User: The target is a HicB-like antitoxin domain protein from Alphaproteobacteria, and the binder is a nanobody.

Target: MKRRYPAIIDREGAVFGIHFPDFPGCVSVGSSVEEAIDNGAEALSGHIALMTADRDPLPAATPLERIERDPEIDIVLATLVEVVVPGPVKRINVTLDESLIEEIDAVAKNRSGFLANAARAALGRHRKEA

Starting binder: DVQLVESGGGLVHPGGSLRLSCAASGRTSSILVMGWFRQAPGKDREFVAAIIWINGRTYYADSVQGRFTISRDNDKNSVYLQMNSLKPEDTAVYYCAAMKRGFNVYIEGAYDYWGRGTQVTVSS

Folding the sequences together gives this model.
């Protein structure tokens, strides 16, 4: 499942910092805005994975327009950062053509993983075609 | 492959001041955050302060906000903790710590490298 959280990018000299108002203390930096966003997304994903492992509820995302300004921070950009939140898994039973199962097993180390990836790809194509 | 060495601990009276130092050596180019934690006898180790190495942004525990100041000297690969208006409850072993990757500065488990600690005692 994907969620979007606001991020604030600031500048100090030649360095860009990033932090997340909904996740106090979650920080990173970069030498450009784009790098700071990439590094920040990685830091946020790790923080969310830890919270999920600890069964801590994730905070609701604060809308960008409701972010409170800190007058001591020179904000360069406020934006949304998308992260993947680990979802619950369920065991399901499926019926597939036997020759298709053999084709999957010939190329995949993990049948369930192959099917999950294929389903995600198909859903992605469906959204783009809509 | 990063070594952290604290210094500057000691005994002071309530209301006094101390300055702790932490020198980093080894592969220090990978450090993102430097921080201070403390552990009082019989208690869990707790966050005190942190500084982002490259941009100098600082973070403090509520209990020390306004009394403690963390700072850095990039040329000496060192961080400092200026502790003012010291109270008996500040008595603890103070540990320097370093974090390689972005994560949450308040979380002890995010820090990859730790010093041996320096004792601070605030007593009459």
């Amino acid at each position: 499942m994907k969620r979007r959280y606001p991020a604030i990018i600031d500048r100090e000299g030649a360095v860009f910092g990033i932090h997340f108002p909904d996740f106090p203390g979650c920080v990173s930096v970069g030498s450009s805005v784009e790098e700071a966003i990439d590094n920040g997304a990685e830091a946020l994903s790790g923080h969310i994975a830890l919270m999920t492992a600890d069964r801590d509820p994730l905070p609701a995302a604060t809308p960008l327009e409701r972010i409170e300004r800190d007058p001591e921070i020179d904000i360069v950009l406020a934006t949304l950062v998308e992260v993947v939140v680990p979802g619950p898994v369920k065991r399901i039973n499926v019926t597939l053509d036997e020759s298709l199962i053999e084709e999957i097993d010939a190329v995949a180390k993990n049948r369930s993983g192959f099917l999950a990836n294929a389903a995600r790809a198909a859903l992605g194509r469906h959204r783009k075609e809509a | 492959d990063v070594q952290l060495v604290e210094s500057g601990g000691g005994l002071v009276h309530p209301g006094g001041s101390l300055r702790l130092s932490c020198a980093a050596s080894g592969r220090t180019s990978s450090i993102l955050v430097m921080g201070w934690f403390r552990q009082a006898p019989g208690k869990d180790r707790e966050f005190v302060a942190a500084i982002i190495w490259i941009n100098g942004r600082t973070y403090y525990a509520d209990s020390v906000q306004g009394r403690f100041t963390i700072s850095r000297d990039n040329d000496k690969n060192s961080v400092y903790l200026q502790m003012n208006s010291l109270k008996p409850e500040d008595t603890a072993v103070y540990y320097c710590a370093a974090m390689k990757r972005g994560f949450n500065v308040y979380i002890e488990g995010a820090y990859d490298y730790w010093g041996r600690g320096t004792q601070v005692t605030v007593s009459s």

Where do they meet?

Reply: The site spans the target's P24–G25 loop, the V27–V29 strand, neighboring strands and a helix bearing H47 and L50, with acidic D10, E12 and D70 alongside. The structures, and every verdict on whether a swap helps binding, are computed rather than measured. Numbering is sequential along each chain, not an antibody scheme.

User: What happens with I52->F, I54->Y, N55->G and M99->R in the binder?

Reply: This mutant is far less likely to bind, by the model. In the starting CDR2, I52 touches target V27, I54 touches V15 and V29, and N55 meets E12, while CDR3's M99 has no steady partner. No reliable pose remains. The aromatics may crowd the valines, but no swap is isolated.

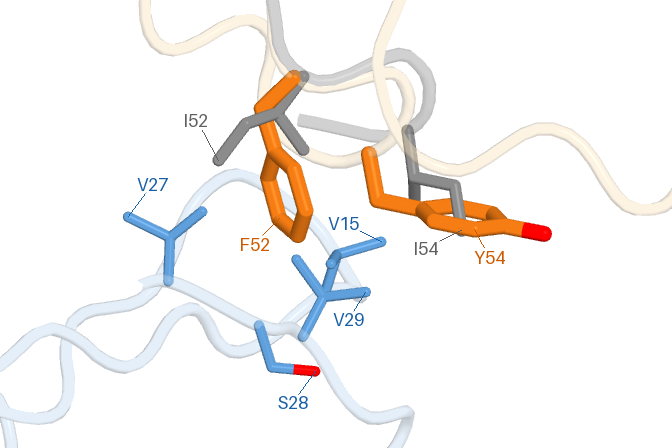
Binder I54->Y and I52->F on the earlier pose near target V15, V27 and V29, with old side chains gray, new ones orange and target residues blue. Here and below, any dashes link polar atoms that lie close in one sampled model; only those that persist from model to model count as bonds in the text.

User: And I52->V with I54->S?

Reply: The model rates it more likely to bind, making it the best design so far. V52 still touches target V27, while S54 keeps V15 and releases V29. Binder R57 trades a hydrogen bond to target H19 for a salt bridge to D70, and binder N55 reaches target D10. Smaller side chains may let CDR2 settle differently.

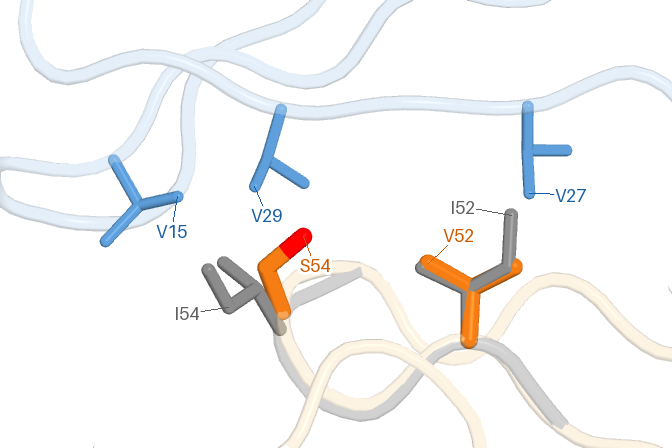
Binder I54->S and I52->V near target V15, V27 and V29, with the old binder laid onto the new pose.

User: From there, R57->K and Y106->R?

Reply: It is predicted to be about as likely to bind, so neither is kept. K57 preserves the bridge to target D70 but loses I73. R106 gives up target G25 and hydrogen-bonds to P24's backbone.

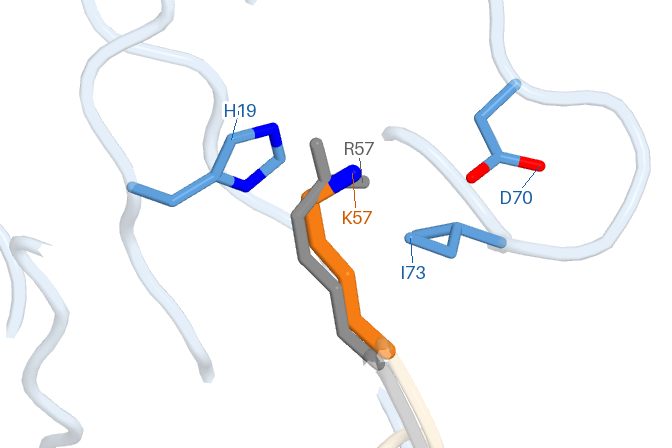
Binder R57->K beside target H19, D70 and I73.

User: What about Y59->H and V105->Q?

Reply: Binding becomes much less likely, by the model. Y59 lies against target G25 and V27, and V105 pairs backbones with G25. The mutant has no dependable pose, perhaps because polar replacements suit this close packing poorly.

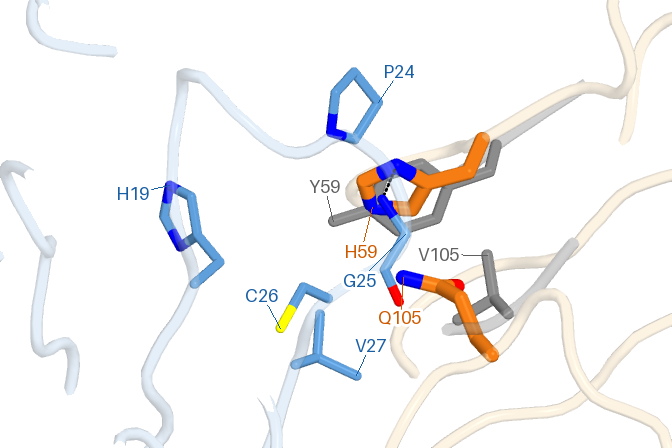
Binder V105->Q and Y59->H around target P24, G25 and V27.

User: V105->N with Y106->L?

Reply: The model finds it far less likely to bind and cannot place it reliably. The original pair covers target P24 and G25. A polar residue at binder position 105 is again a suspect, though leucine could contribute.

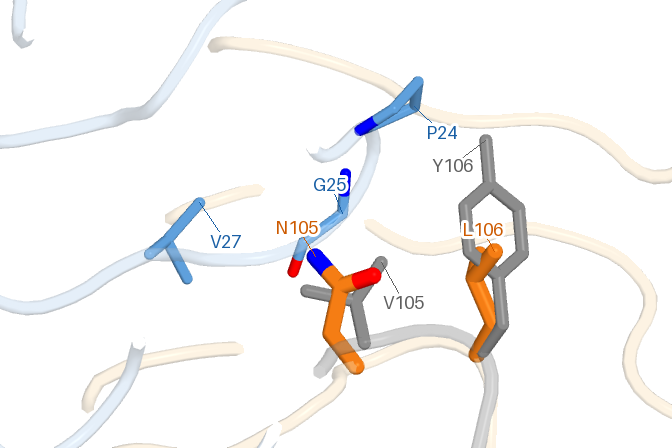
Binder V105->N and Y106->L on the earlier pose, near target P24, G25 and V27.

User: How about L32->I, R57->G, Y59->G and N104->D?

Reply: This one is much less likely to bind, by the model, and its pose is uncertain. Beforehand, L32 touches target S28 and V29, and N104 hydrogen-bonds to target H47. The glycines remove side chains that reach target D70 and V27, so several losses may add up.

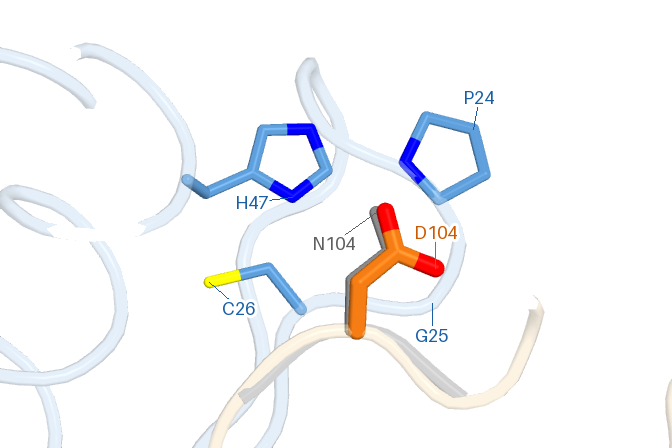
Binder N104->D near target P24, G25, C26 and H47.

User: R57->K with K100->L?

Reply: By the model, it is more likely to bind, and both swaps join the best design so far. K57 holds target H19 and D70 but drops I73. Position 100 has no steady contact before or after, and binder F103 loses target L50, so the contacts don't explain the gain.

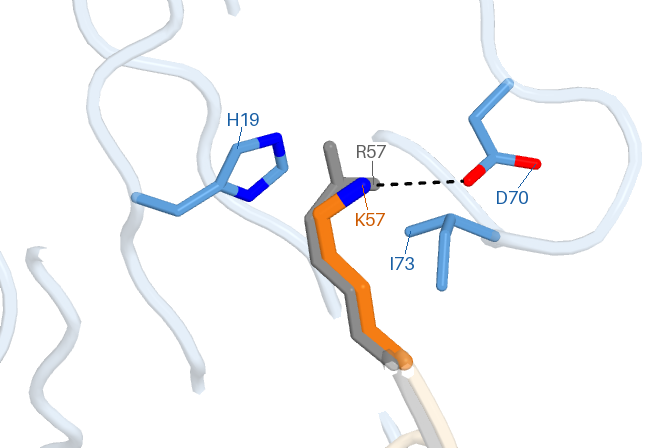
Binder R57->K with target H19, D70 and I73.

User: Y106->F and I107->R?

Reply: The prediction makes binding far less likely. F106 still covers target P24 and G25, and R107 still meets L50, but binder N55, K57 and Y59 lose packing on target D10, H19 and V27, respectively. A charge may be unwelcome against that leucine.

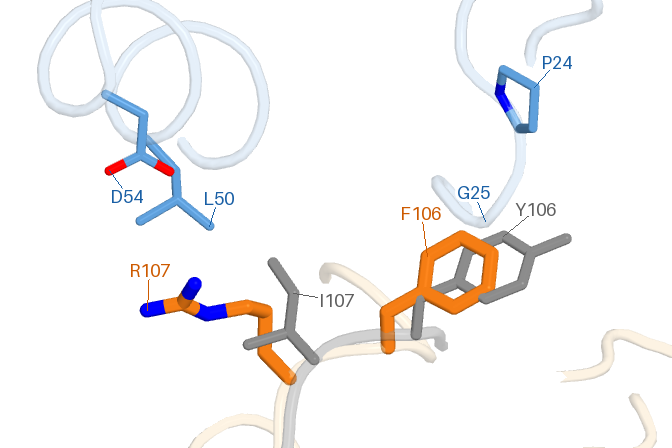
Binder Y106->F and I107->R near target P24, G25, L50 and D54.

User: What do V33->T, S54->K, K57->F and F103->Y do?

Reply: They leave the modelled binder much less likely to bind. T33 loses a faint touch on target V27, K54 keeps V15, and Y103 adds a hydrogen bond to G46's backbone. F57 exchanges target H19 and the D70 bridge for I73, while binder N55 leaves target D10. Those polar losses may outweigh the gains.

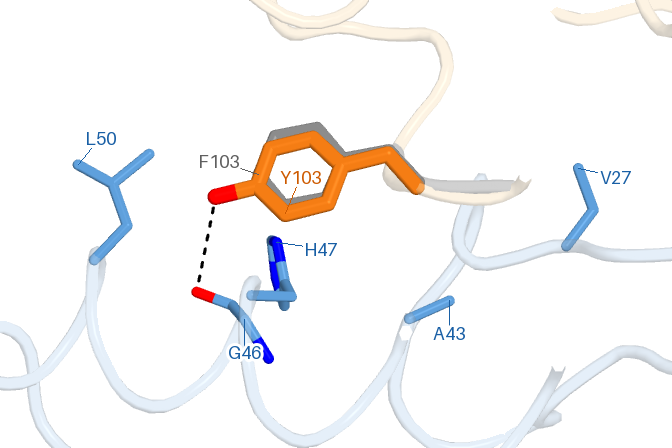
Binder F103->Y among target V27, G46, H47 and L50.

User: S54->I with G102->Y?

Reply: It is far less likely to bind, according to the model. I54 regains target V29, and Y102 lies across V27, S28 and V29, a strand that glycine only grazes. Binder L32 loses that strand, suggesting that the added bulk displaces it.

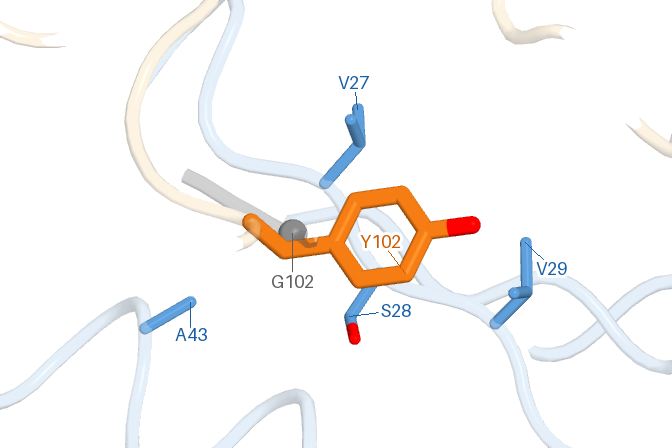
Binder G102->Y beside target V27, S28, V29 and A43.

User: And N55->H with Y59->M?

Reply: The model judges binding much less likely. H55 touches target D10 and I73 but lacks asparagine's hydrogen bond to D10. M59 loses target V27 and only brushes G25, so methionine seems a poor substitute for the flat ring, though either swap could be responsible.

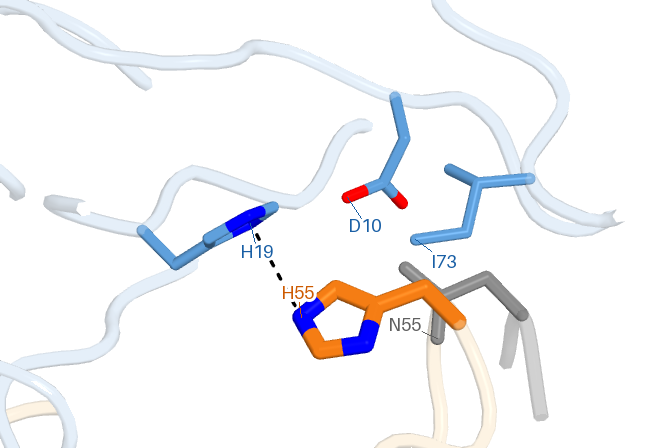
Binder N55->H near target D10, H19 and I73.

User: V33->A, N55->G, R101->E and Y106->R?

Reply: This mutant is more likely to bind, by the model, and becomes the best design so far. G55 replaces the contact with target D10 by a backbone hydrogen bond to E12, which also gains a salt bridge from binder framework residue R72. R106 keeps target P24 but not G25, and A33 and E101 have no steady partners. Binder F103 regains target L50, and binder N104 bonds to target P24's backbone. Glycine may allow a closer approach to E12, but the credit belongs to the set.

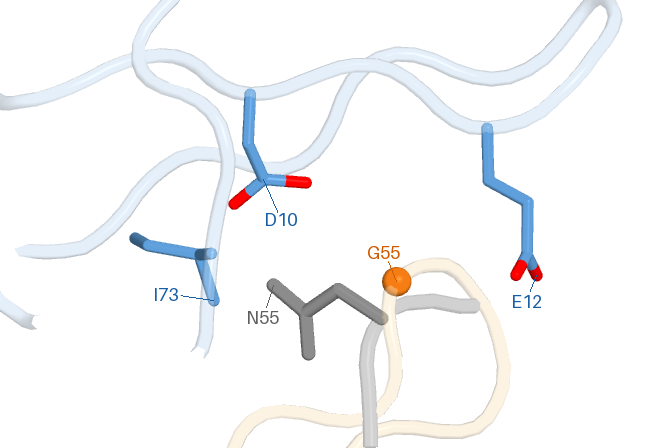
Binder N55->G near target D10, E12 and I73.

User: What about L32->W and G102->H?

Reply: Binding is predicted to be far less likely, with no trustworthy pose. L32 rests on target S28 and V29, and G102 skims V27, S28 and A43. There is probably too little room for both larger side chains.

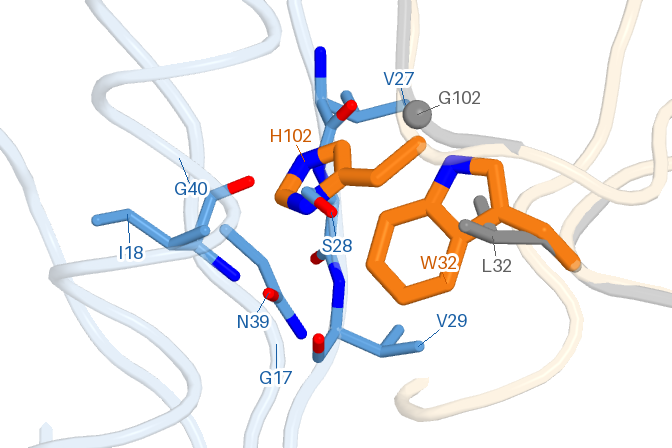
Binder G102->H and L32->W on the earlier pose, near target V27, S28, V29 and N39.

User: S54->H, Y59->S, N104->L and I107->T?

Reply: The model makes it much less likely to bind and finds no convincing placement. The original residues touch target V15, P24–V27, H47 and L50, respectively. Losing the tyrosine ring, the asparagine amide or the isoleucine's hydrophobic surface could each matter.

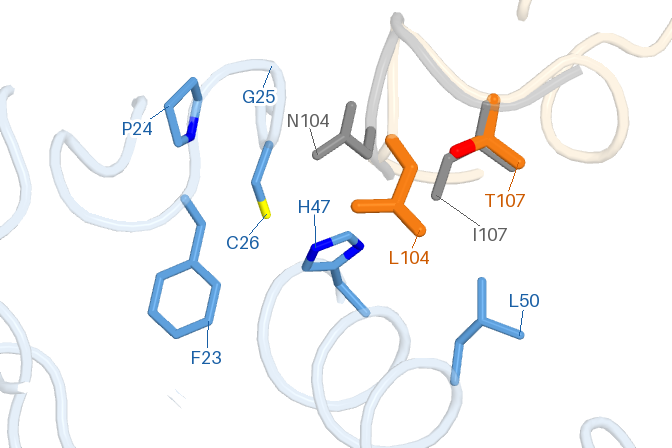
Binder N104->L and I107->T on the earlier pose, near target P24, G25, H47 and L50.

User: T58->S with G102->S?

Reply: It is less likely to bind, by the model, and is not kept. Position 58 has no steady contact either way. S102 gains a hydrogen bond to target S28, but binder I107 loses target L50. Even a small side chain here may shift CDR3.

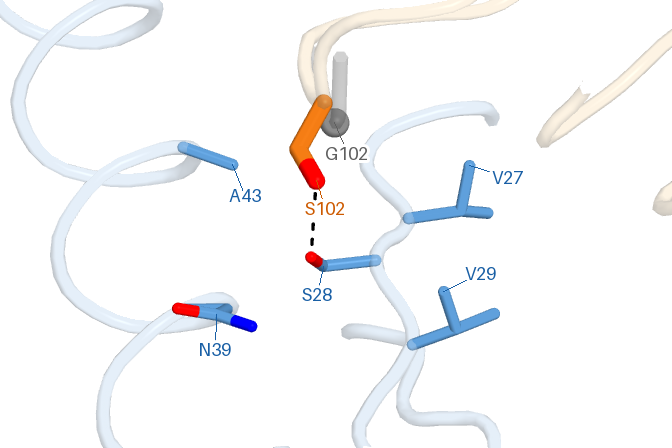
Binder G102->S beside target V27, S28, V29 and A43.

User: Which design comes out best overall?

Reply: The one carrying V33->A, I52->V, I54->S, N55->G, R57->K, K100->L, R101->E and Y106->R. By the model, it is far more likely to bind than the start, with a confidently predicted interface.

Final binder: DVQLVESGGGLVHPGGSLRLSCAASGRTSSILAMGWFRQAPGKDREFVAAIVWSGGKTYYADSVQGRFTISRDNDKNSVYLQMNSLKPEDTAVYYCAAMLEGFNVRIEGAYDYWGRGTQVTVSS

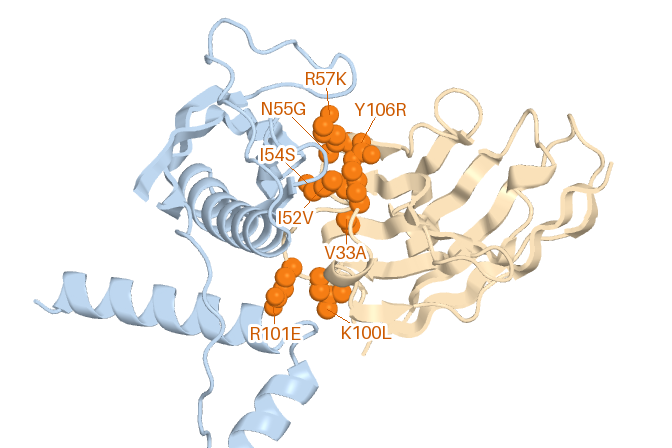
The whole final complex, with the target pale blue, the binder pale orange and side chains that differ from the start as orange spheres.

User: What does this target want from a binder?

Reply: The predictions favor a CDR3 that pairs backbones with the target, F103 with target V27 and V105 with target G25. Hydrophobic F103 and I107 cover the target's helix around L50, while N104's amide bonds to the target's loop. They also favor binder L32, V52 and aromatic Y59 along the target's V27–V29 strand, small residues at binder positions 54 and 55, and positive charges at 57 and 72 facing target D70 and E12.

They disfavor replacing binder G102, adding bulk at 32, 52 or 54, putting polar residues at 105 or 107, and losing Y59 or the charge at 57. Since every mutant combines swaps, these preferences for individual positions remain inferences.